The binder covers a surface of loops and short strands, mostly near the C terminus of the target, an acyltransferase from Aliarcobacter butzleri (the sequence may represent a single domain). The surface mixes acidic and basic side chains with a few nonpolar ones. All structures are models, and every binding outcome is a prediction drawn from them rather than a measurement.

Target sequence: MLNKLNRKNGVNIKPGFYCVVGANISCGNNVNLNDTKIIDYGKVIIGDNVKFSGDNLILTSNHDIKDFNIVNIENVEIESNVWITYRCIILPGVKIGENSIIGAGSVVTKNIPANVIAAGNPCRVIKEIEK

Starting antibody Fv: VH: EVQLQESGPSLVKPSQTLSLTCSVTGDSVSKQRWSWIRKFPGNKLEYMGYIKSNGETFYHPSLKSRISITRDTSKNQHYLQLSSVTTEDTATYYCANTNLNYWGEGTLVTVSA VL: DIVLTQSPATLSVTPGDSVSLSCRASQSVGDLLHWYQQKSHESPRLLIKYADRRASGIPSRFSGSGSGTDFTLSINSVETEDFGMYFCQQFNSLPYTFGGGTKLEIK

In silico complex, binder last:
Amino acid sequence: MLNKLNRKNGVNIKPGFYCVVGANISCGNNVNLNDTKIIDYGKVIIGDNVKFSGDNLILTSNHDIKDFNIVNIENVEIESNVWITYRCIILPGVKIGENSIIGAGSVVTKNIPANVIAAGNPCRVIKEIEK
Amino acid sequence: EVQLQESGPSLVKPSQTLSLTCSVTGDSVSKQRWSWIRKFPGNKLEYMGYIKSNGETFYHPSLKSRISITRDTSKNQHYLQLSSVTTEDTATYYCANTNLNYWGEGTLVTVSA
Amino acid sequence: DIVLTQSPATLSVTPGDSVSLSCRASQSVGDLLHWYQQKSHESPRLLIKYADRRASGIPSRFSGSGSGTDFTLSINSVETEDFGMYFCQQFNSLPYTFGGGTKLEIK
């Protein structure tokens, strides 16, 4: 499973991890993928020190509503030091900015800026992180 | 309270390098993303780029070959360098924090022979 | 680049009037749009965060609305101190971009 990924060092998975292609996933160093399910018909680009706490789903494709034979592909990007907590769904085309935290049960429909805590469905910024 | 202050020469000759300093008080320069923005005559604002807390940078594509943003944590300062300037680089230059809720006072830089 | 088009370019009003300023994005920016005020010889001041949230210390006569591509800044009962430039700014996609501004001036 891990050998299918374009990854650096320290990438870990747990039982239940799933990917469709694998080759479309790139990871930096020290990434805990946990049991995340990744539907990587499009690219999924993950930076360094990213953590998934469990039961998360990443999508990169949808069928067109008017023509089911058309598949719309949009990449997902998760920048460094992001923490995706539990049972989050990340939709196609989303970019999650560095150092941000995605609260449990979130549906991330749009980009999340860096250095924030965001949560909900749809996921919105709750507060800015001061370091 | 975070305060930002730009400093540097107000007049730069064409083809030279524009160099500005942003001095930060009330926060550590290593804790945030720090941005440079400029305002041209005619009230056009341009986001020039930033430096992240880990030292990585983003530069506006139109400036990428000419811009450098750096920092000195011991002096709590970050810096803008813009090389090969022309009169089109005449603007008021601002530094700002990540969320753009703290801005410096701005410094007018005129590029003229 | 995401183009932000602000309208009108100039808005002439009498103090006490209520006004709306428009910002339209060339593609969706979600709610990742800020509004700034800039008075003569001053730095930009953050007014509205995330399309609809007043920044700290901003009077309640300022409000924002919209998401996606269409955004509005509303000023209820303009005061003399409100005259100046207003800019929208997106931070959804790099490079971040600003609108061309709306000048609010006394009639």

Binder residues are labeled HC (heavy chain) or LC (light chain), and unlabeled residues belong to the target. Numbering is sequential along each chain. Initially, the heavy chain meets Glu98 and Glu128, while the light chain spans Asn111, Pro113, Arg124, Val125 and Glu128. Each variant is built on and compared with the working design, the best obtained up to that point.

## Variant 1: HC T98A

HC T98A probably makes no difference to predicted binding. HC Thr98, in CDR-H3, only grazes Asn115, and alanine makes no lasting contact. The threonine hydroxyl and methyl groups appear to contribute little here. The working design is unchanged.

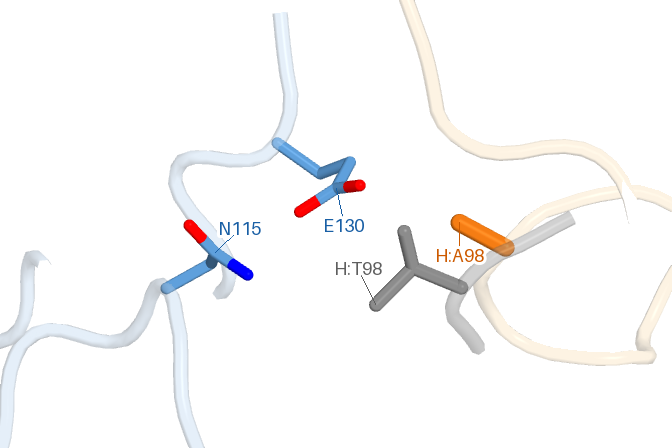
HC T98A near Asn115 and Glu130, with the old side chain in gray, the new one in orange and target residues in blue. Each close-up shows one of several predicted models, with close polar atoms joined by dashes; a bond that most other predictions lack is treated as absent in the text.

## Variant 2: LC G30L

The predicted effect of LC G30L is strongly unfavorable. LC Gly30 lies in CDR-L1, just within reach of Lys110. With leucine, the complex cannot be modeled reliably, so its contacts offer no explanation. The loop may lack room for leucine or need a backbone shape that favors glycine, which is retained.

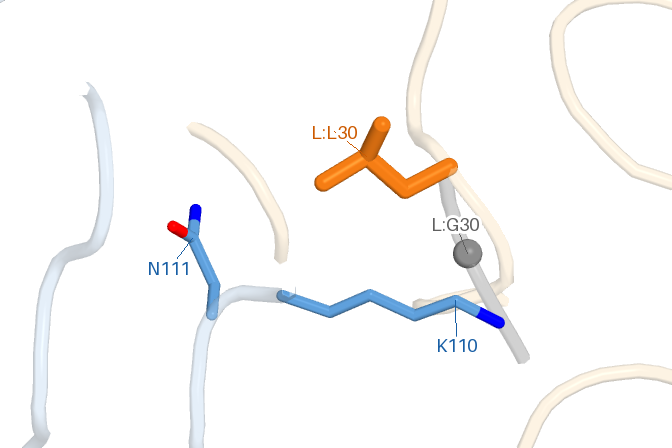
LC G30L beside Lys110 and Asn111.

## Variant 3: LC L94D

Variant LC L94D behaves in the model as a greatly improved binder. LC Leu94, in CDR-L3, makes only marginal contact with Lys95, whereas aspartate forms a salt bridge with it. Giving the lysine an oppositely charged partner plausibly explains the gain. Elsewhere, HC Ser53 gains a hydrogen bond to Asn99, and LC Asn92 loses one to Asn111. This variant becomes the working design.

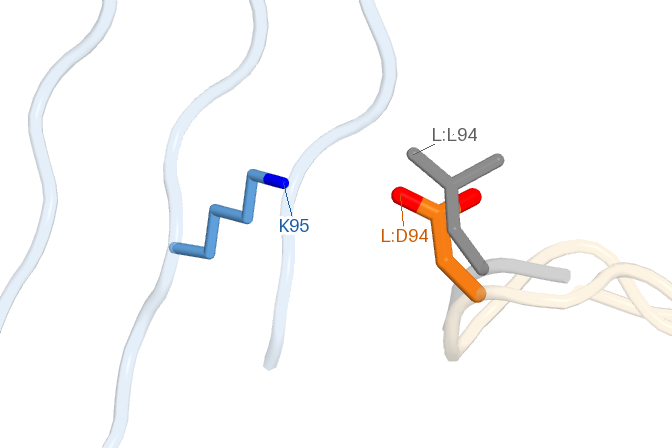
LC L94D and Lys95.

## Variant 4: LC K49T

If LC K49T is made, binding is predicted to be poorer. The framework residue LC Lys49 forms a salt bridge with Glu128, while the short, neutral threonine has no persistent target contact. HC Asn99 gains a hydrogen bond to Glu128, and new packing joins HC Lys31 to Lys131 and LC Tyr50 to Pro113. These apparently do not make up for the lost charge pair, and lysine stays.

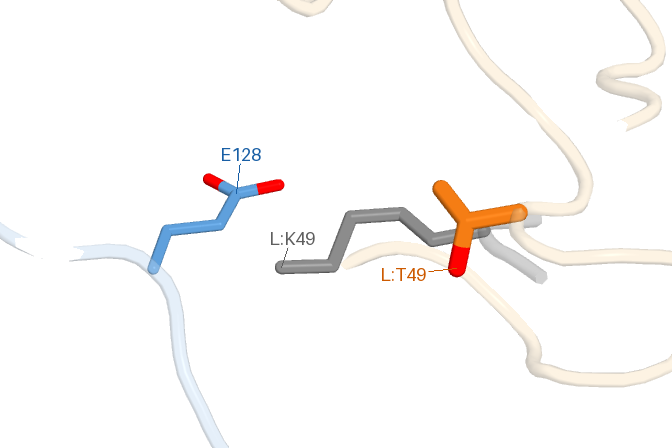
LC K49T and Glu128.

## Variant 5: LC G30N and D31P

With LC G30N and D31P together, the modeled interface is likely worse than that of the working design. In CDR-L1, LC Asn30 brushes Lys110 as the glycine does. LC Asp31 only skims Arg124 in the working design, and the proline skims Lys110 instead. HC Ser53 gains a backbone hydrogen bond to Glu98, but HC Asn99 stops packing against Glu128. Reduced loop flexibility or the loss of an acid near basic residues could be responsible, though neither substitution is isolated. Both are discarded.

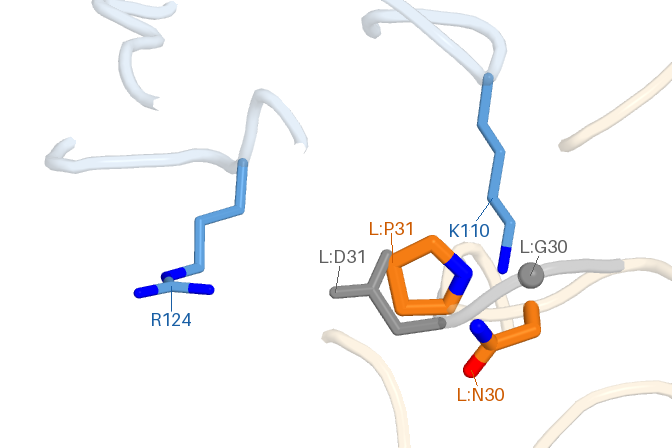
LC G30N and D31P near Lys110 and Arg124.

## Variant 6: HC R33K and N101M

Relative to the working design, HC R33K with N101M raises predicted affinity. HC Arg33, in CDR-H1, forms salt bridges with Glu79 and Glu98 and rests against Glu98 and Ala114, while lysine keeps only slight contact with Glu98. In CDR-H3, HC Asn101 has no stable contact, but the longer methionine lies against Glu128, whose methylene groups can accept nonpolar packing.

HC Ser53 also gains hydrogen bonds to Glu98, and HC Thr98 settles against Ala114. The packing of HC Asn99 on Glu128 and the LC Asp94 salt bridge to Lys95 are lost. The new contacts may outweigh the lost ones, but neither substitution can be credited alone. Both enter the working design.

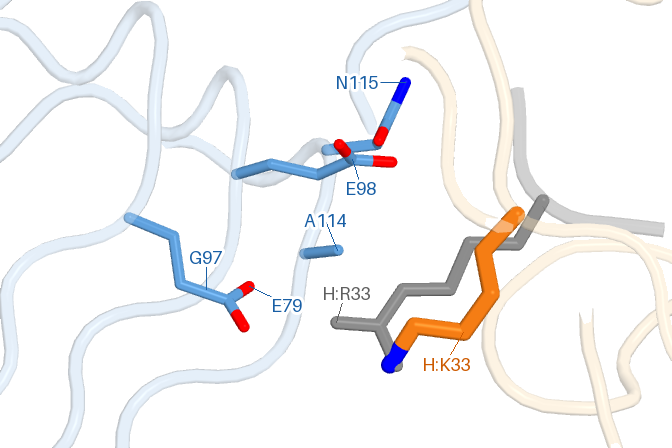
HC R33K near Glu79, Glu98, Ala114 and Asn115.

## Variant 7: HC N54D

HC N54D probably leaves predicted binding unchanged. HC Asn54, in CDR-H2, lightly touches Ser80 and Glu98. Aspartate places a negative charge near Glu98 without evident cost, perhaps because solvent screens the repulsion. The substitution is not adopted.

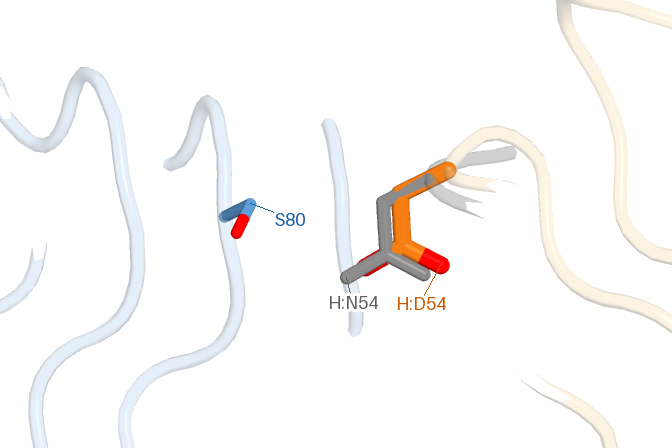
HC N54D beside Ser80.

## Variant 8: LC R53Q

The computed effect of LC R53Q is essentially null. LC Arg53, in CDR-L2, hydrogen-bonds to the Val125 backbone but sits near the similarly charged Arg124. Glutamine preserves the bond without the charge, and LC Asp31 gains a salt bridge to Lys110. The position seems indifferent to positive charge when the bond is maintained. Arginine remains.

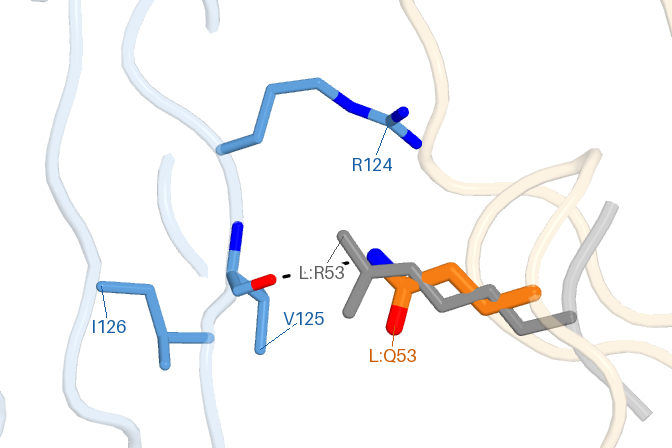
LC R53Q near Arg124, Val125 and Ile126.

## Variant 9: HC Y102H

Variant HC Y102H is predicted to bind about as well as the working design. HC Tyr102, in CDR-H3, scarcely reaches Glu130, and the smaller histidine has no consistent contact, so little seems to be lost. Salt bridges appear from LC Asp31 to Lys110 and from LC Asp94 to Lys95, without a net benefit. Tyrosine is kept.

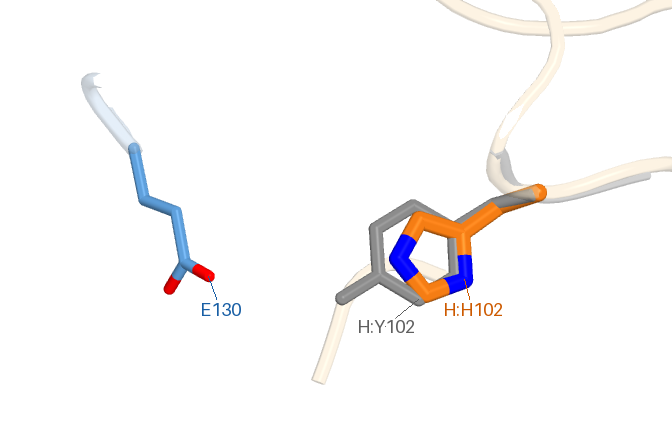
HC Y102H and Glu130.

## Variant 10: LC F91Y

If LC F91Y is made, binding is expected to be much poorer. Both phenylalanine and tyrosine at this CDR-L3 position pack against Pro113, so the contacts do not explain the loss. The added hydroxyl may be crowded or buried without a hydrogen-bond partner. The variant is set aside.

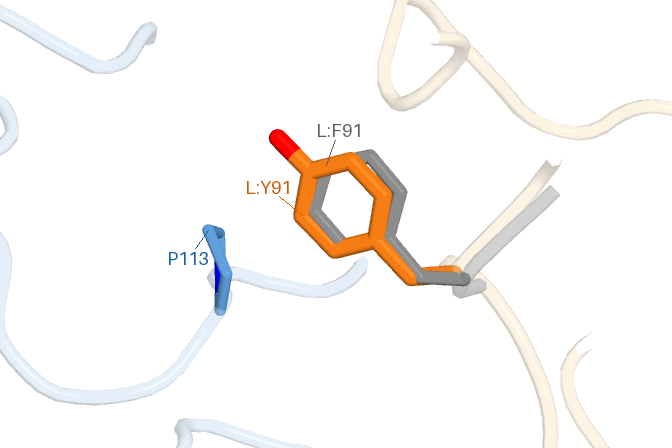
LC F91Y against Pro113.

## Variant 11: HC D27Q

HC D27Q gives a modeled interface that is likely better than that of the working design. In CDR-H1, HC Asp27 grazes Lys131 and glutamine grazes Glu130, so neither makes a substantial contact. The gains lie nearby: HC Gln32 hydrogen-bonds to the Ile129 backbone, and HC Tyr102 both packs against and hydrogen-bonds to Glu130. Removing a negative charge may let the acidic Glu130 approach the heavy chain. The substitution is carried forward.

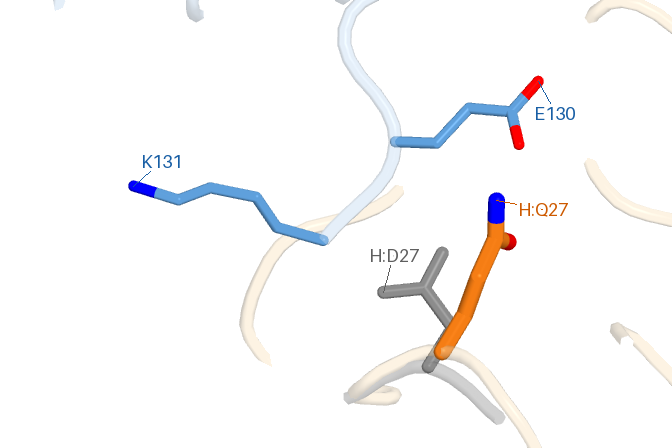
HC D27Q near Glu130 and Lys131.

## Variant 12: HC Q32W

Against this new baseline, HC Q32W lowers predicted affinity. In CDR-H1, the hydrogen bond from HC Gln32 to the Ile129 backbone gives way to tryptophan packing on Asn115 and Glu130. HC Lys31 also loses its backbone hydrogen bond to Asn115. A bulky ring seems a poor exchange for two hydrogen bonds on this polar patch, and glutamine is retained.

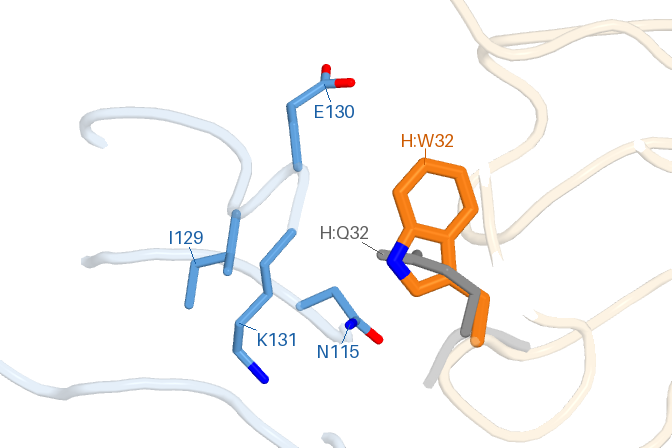
HC Q32W among Asn115, Ile129, Glu130 and Lys131.

## Variant 13: LC F91Y

LC F91Y, now in the design carrying HC D27Q, probably impairs predicted binding. The ring again stays against Pro113, and LC Asp31 gains packing against Lys110. The penalty is smaller than before and still unexplained by the contacts, but its recurrence suggests that the hydroxyl suits this site poorly. Phenylalanine stays.

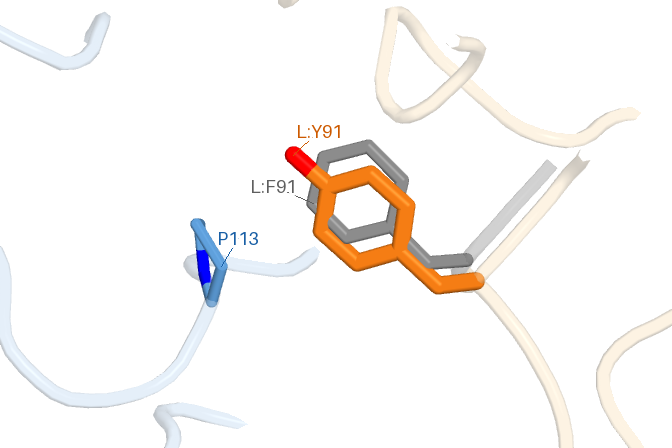
LC F91Y and Pro113.

## Variant 14: LC Y50T and D52E

The predicted effect of LC Y50T with D52E is strongly unfavorable. In CDR-L2, LC Tyr50 packs against Val125, hydrogen-bonds to Glu128 and makes a backbone hydrogen bond with Arg124, which also forms a salt bridge with LC Asp52. The variant yields no trustworthy binding geometry, leaving its contacts unknown. Threonine lacks the reach and ring of tyrosine, and the longer glutamate could misplace the charge, but their effects cannot be separated. Neither is adopted.

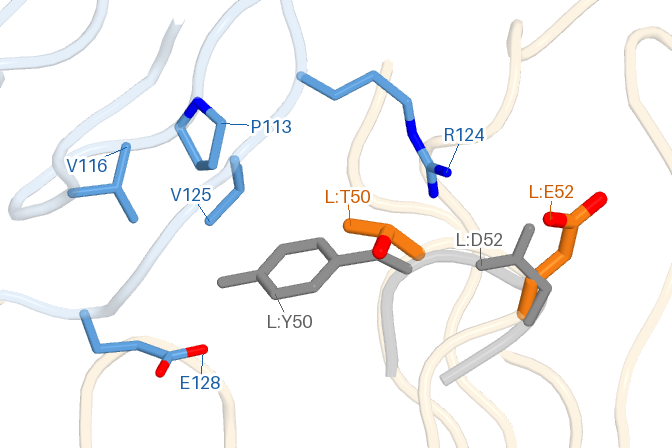
LC Y50T and D52E, with the variant overlaid on the earlier design's pose, near Pro113, Arg124, Val125 and Glu128.

## Resulting design and target preferences

The best design combines LC L94D with HC R33K, N101M and D27Q. It is predicted to bind far better than the starting Fv, with a confidently modeled interface.

Final sequence: VH: EVQLQESGPSLVKPSQTLSLTCSVTGQSVSKQKWSWIRKFPGNKLEYMGYIKSNGETFYHPSLKSRISITRDTSKNQHYLQLSSVTTEDTATYYCANTNLMYWGEGTLVTVSA VL: DIVLTQSPATLSVTPGDSVSLSCRASQSVGDLLHWYQQKSHESPRLLIKYADRRASGIPSRFSGSGSGTDFTLSINSVETEDFGMYFCQQFNSDPYTFGGGTKLEIK

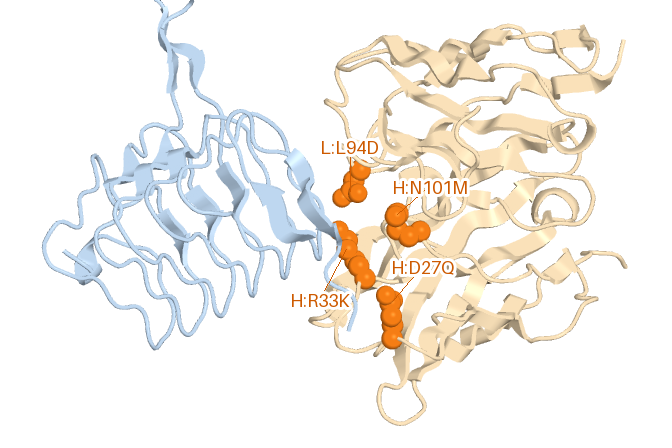
The final complex, with the target in pale blue, the binder in pale orange and side chains that differ from the start as orange spheres.

On the light chain, the predictions favor complementary charges around an aromatic center. LC Lys49 pairs with Glu128, LC Asp31 and LC Asp52 pair with Arg124, and LC Tyr50 covers Val125. LC Phe91 and LC Leu32 offer nonpolar surfaces to Pro113, while LC Asn92 hydrogen-bonds to Asn111. Either arginine or glutamine at LC 53 serves the Val125 backbone. Aspartate is favored over leucine at LC 94, although its salt bridge to Lys95 is absent from the final model.

On the heavy chain, the favored contacts are mostly polar. HC Lys52 pairs with Glu79, HC Ser53 bonds to Glu98 and Asn99, and HC Lys31 bonds through its backbone to Asn115. HC Gln32 and HC Asn99 reach the backbones of Ile129 and Ala114, respectively. HC Met101 packs against Glu128, and HC Tyr102 engages Glu130, with neutral glutamine preferred to aspartate at HC 27.

The predictions argue against leucine at LC 30, tyrosine at LC 91, tryptophan at HC 32 and a short neutral side chain at LC 49. They also disfavor the paired changes at LC 30 and 31 and at LC 50 and 52.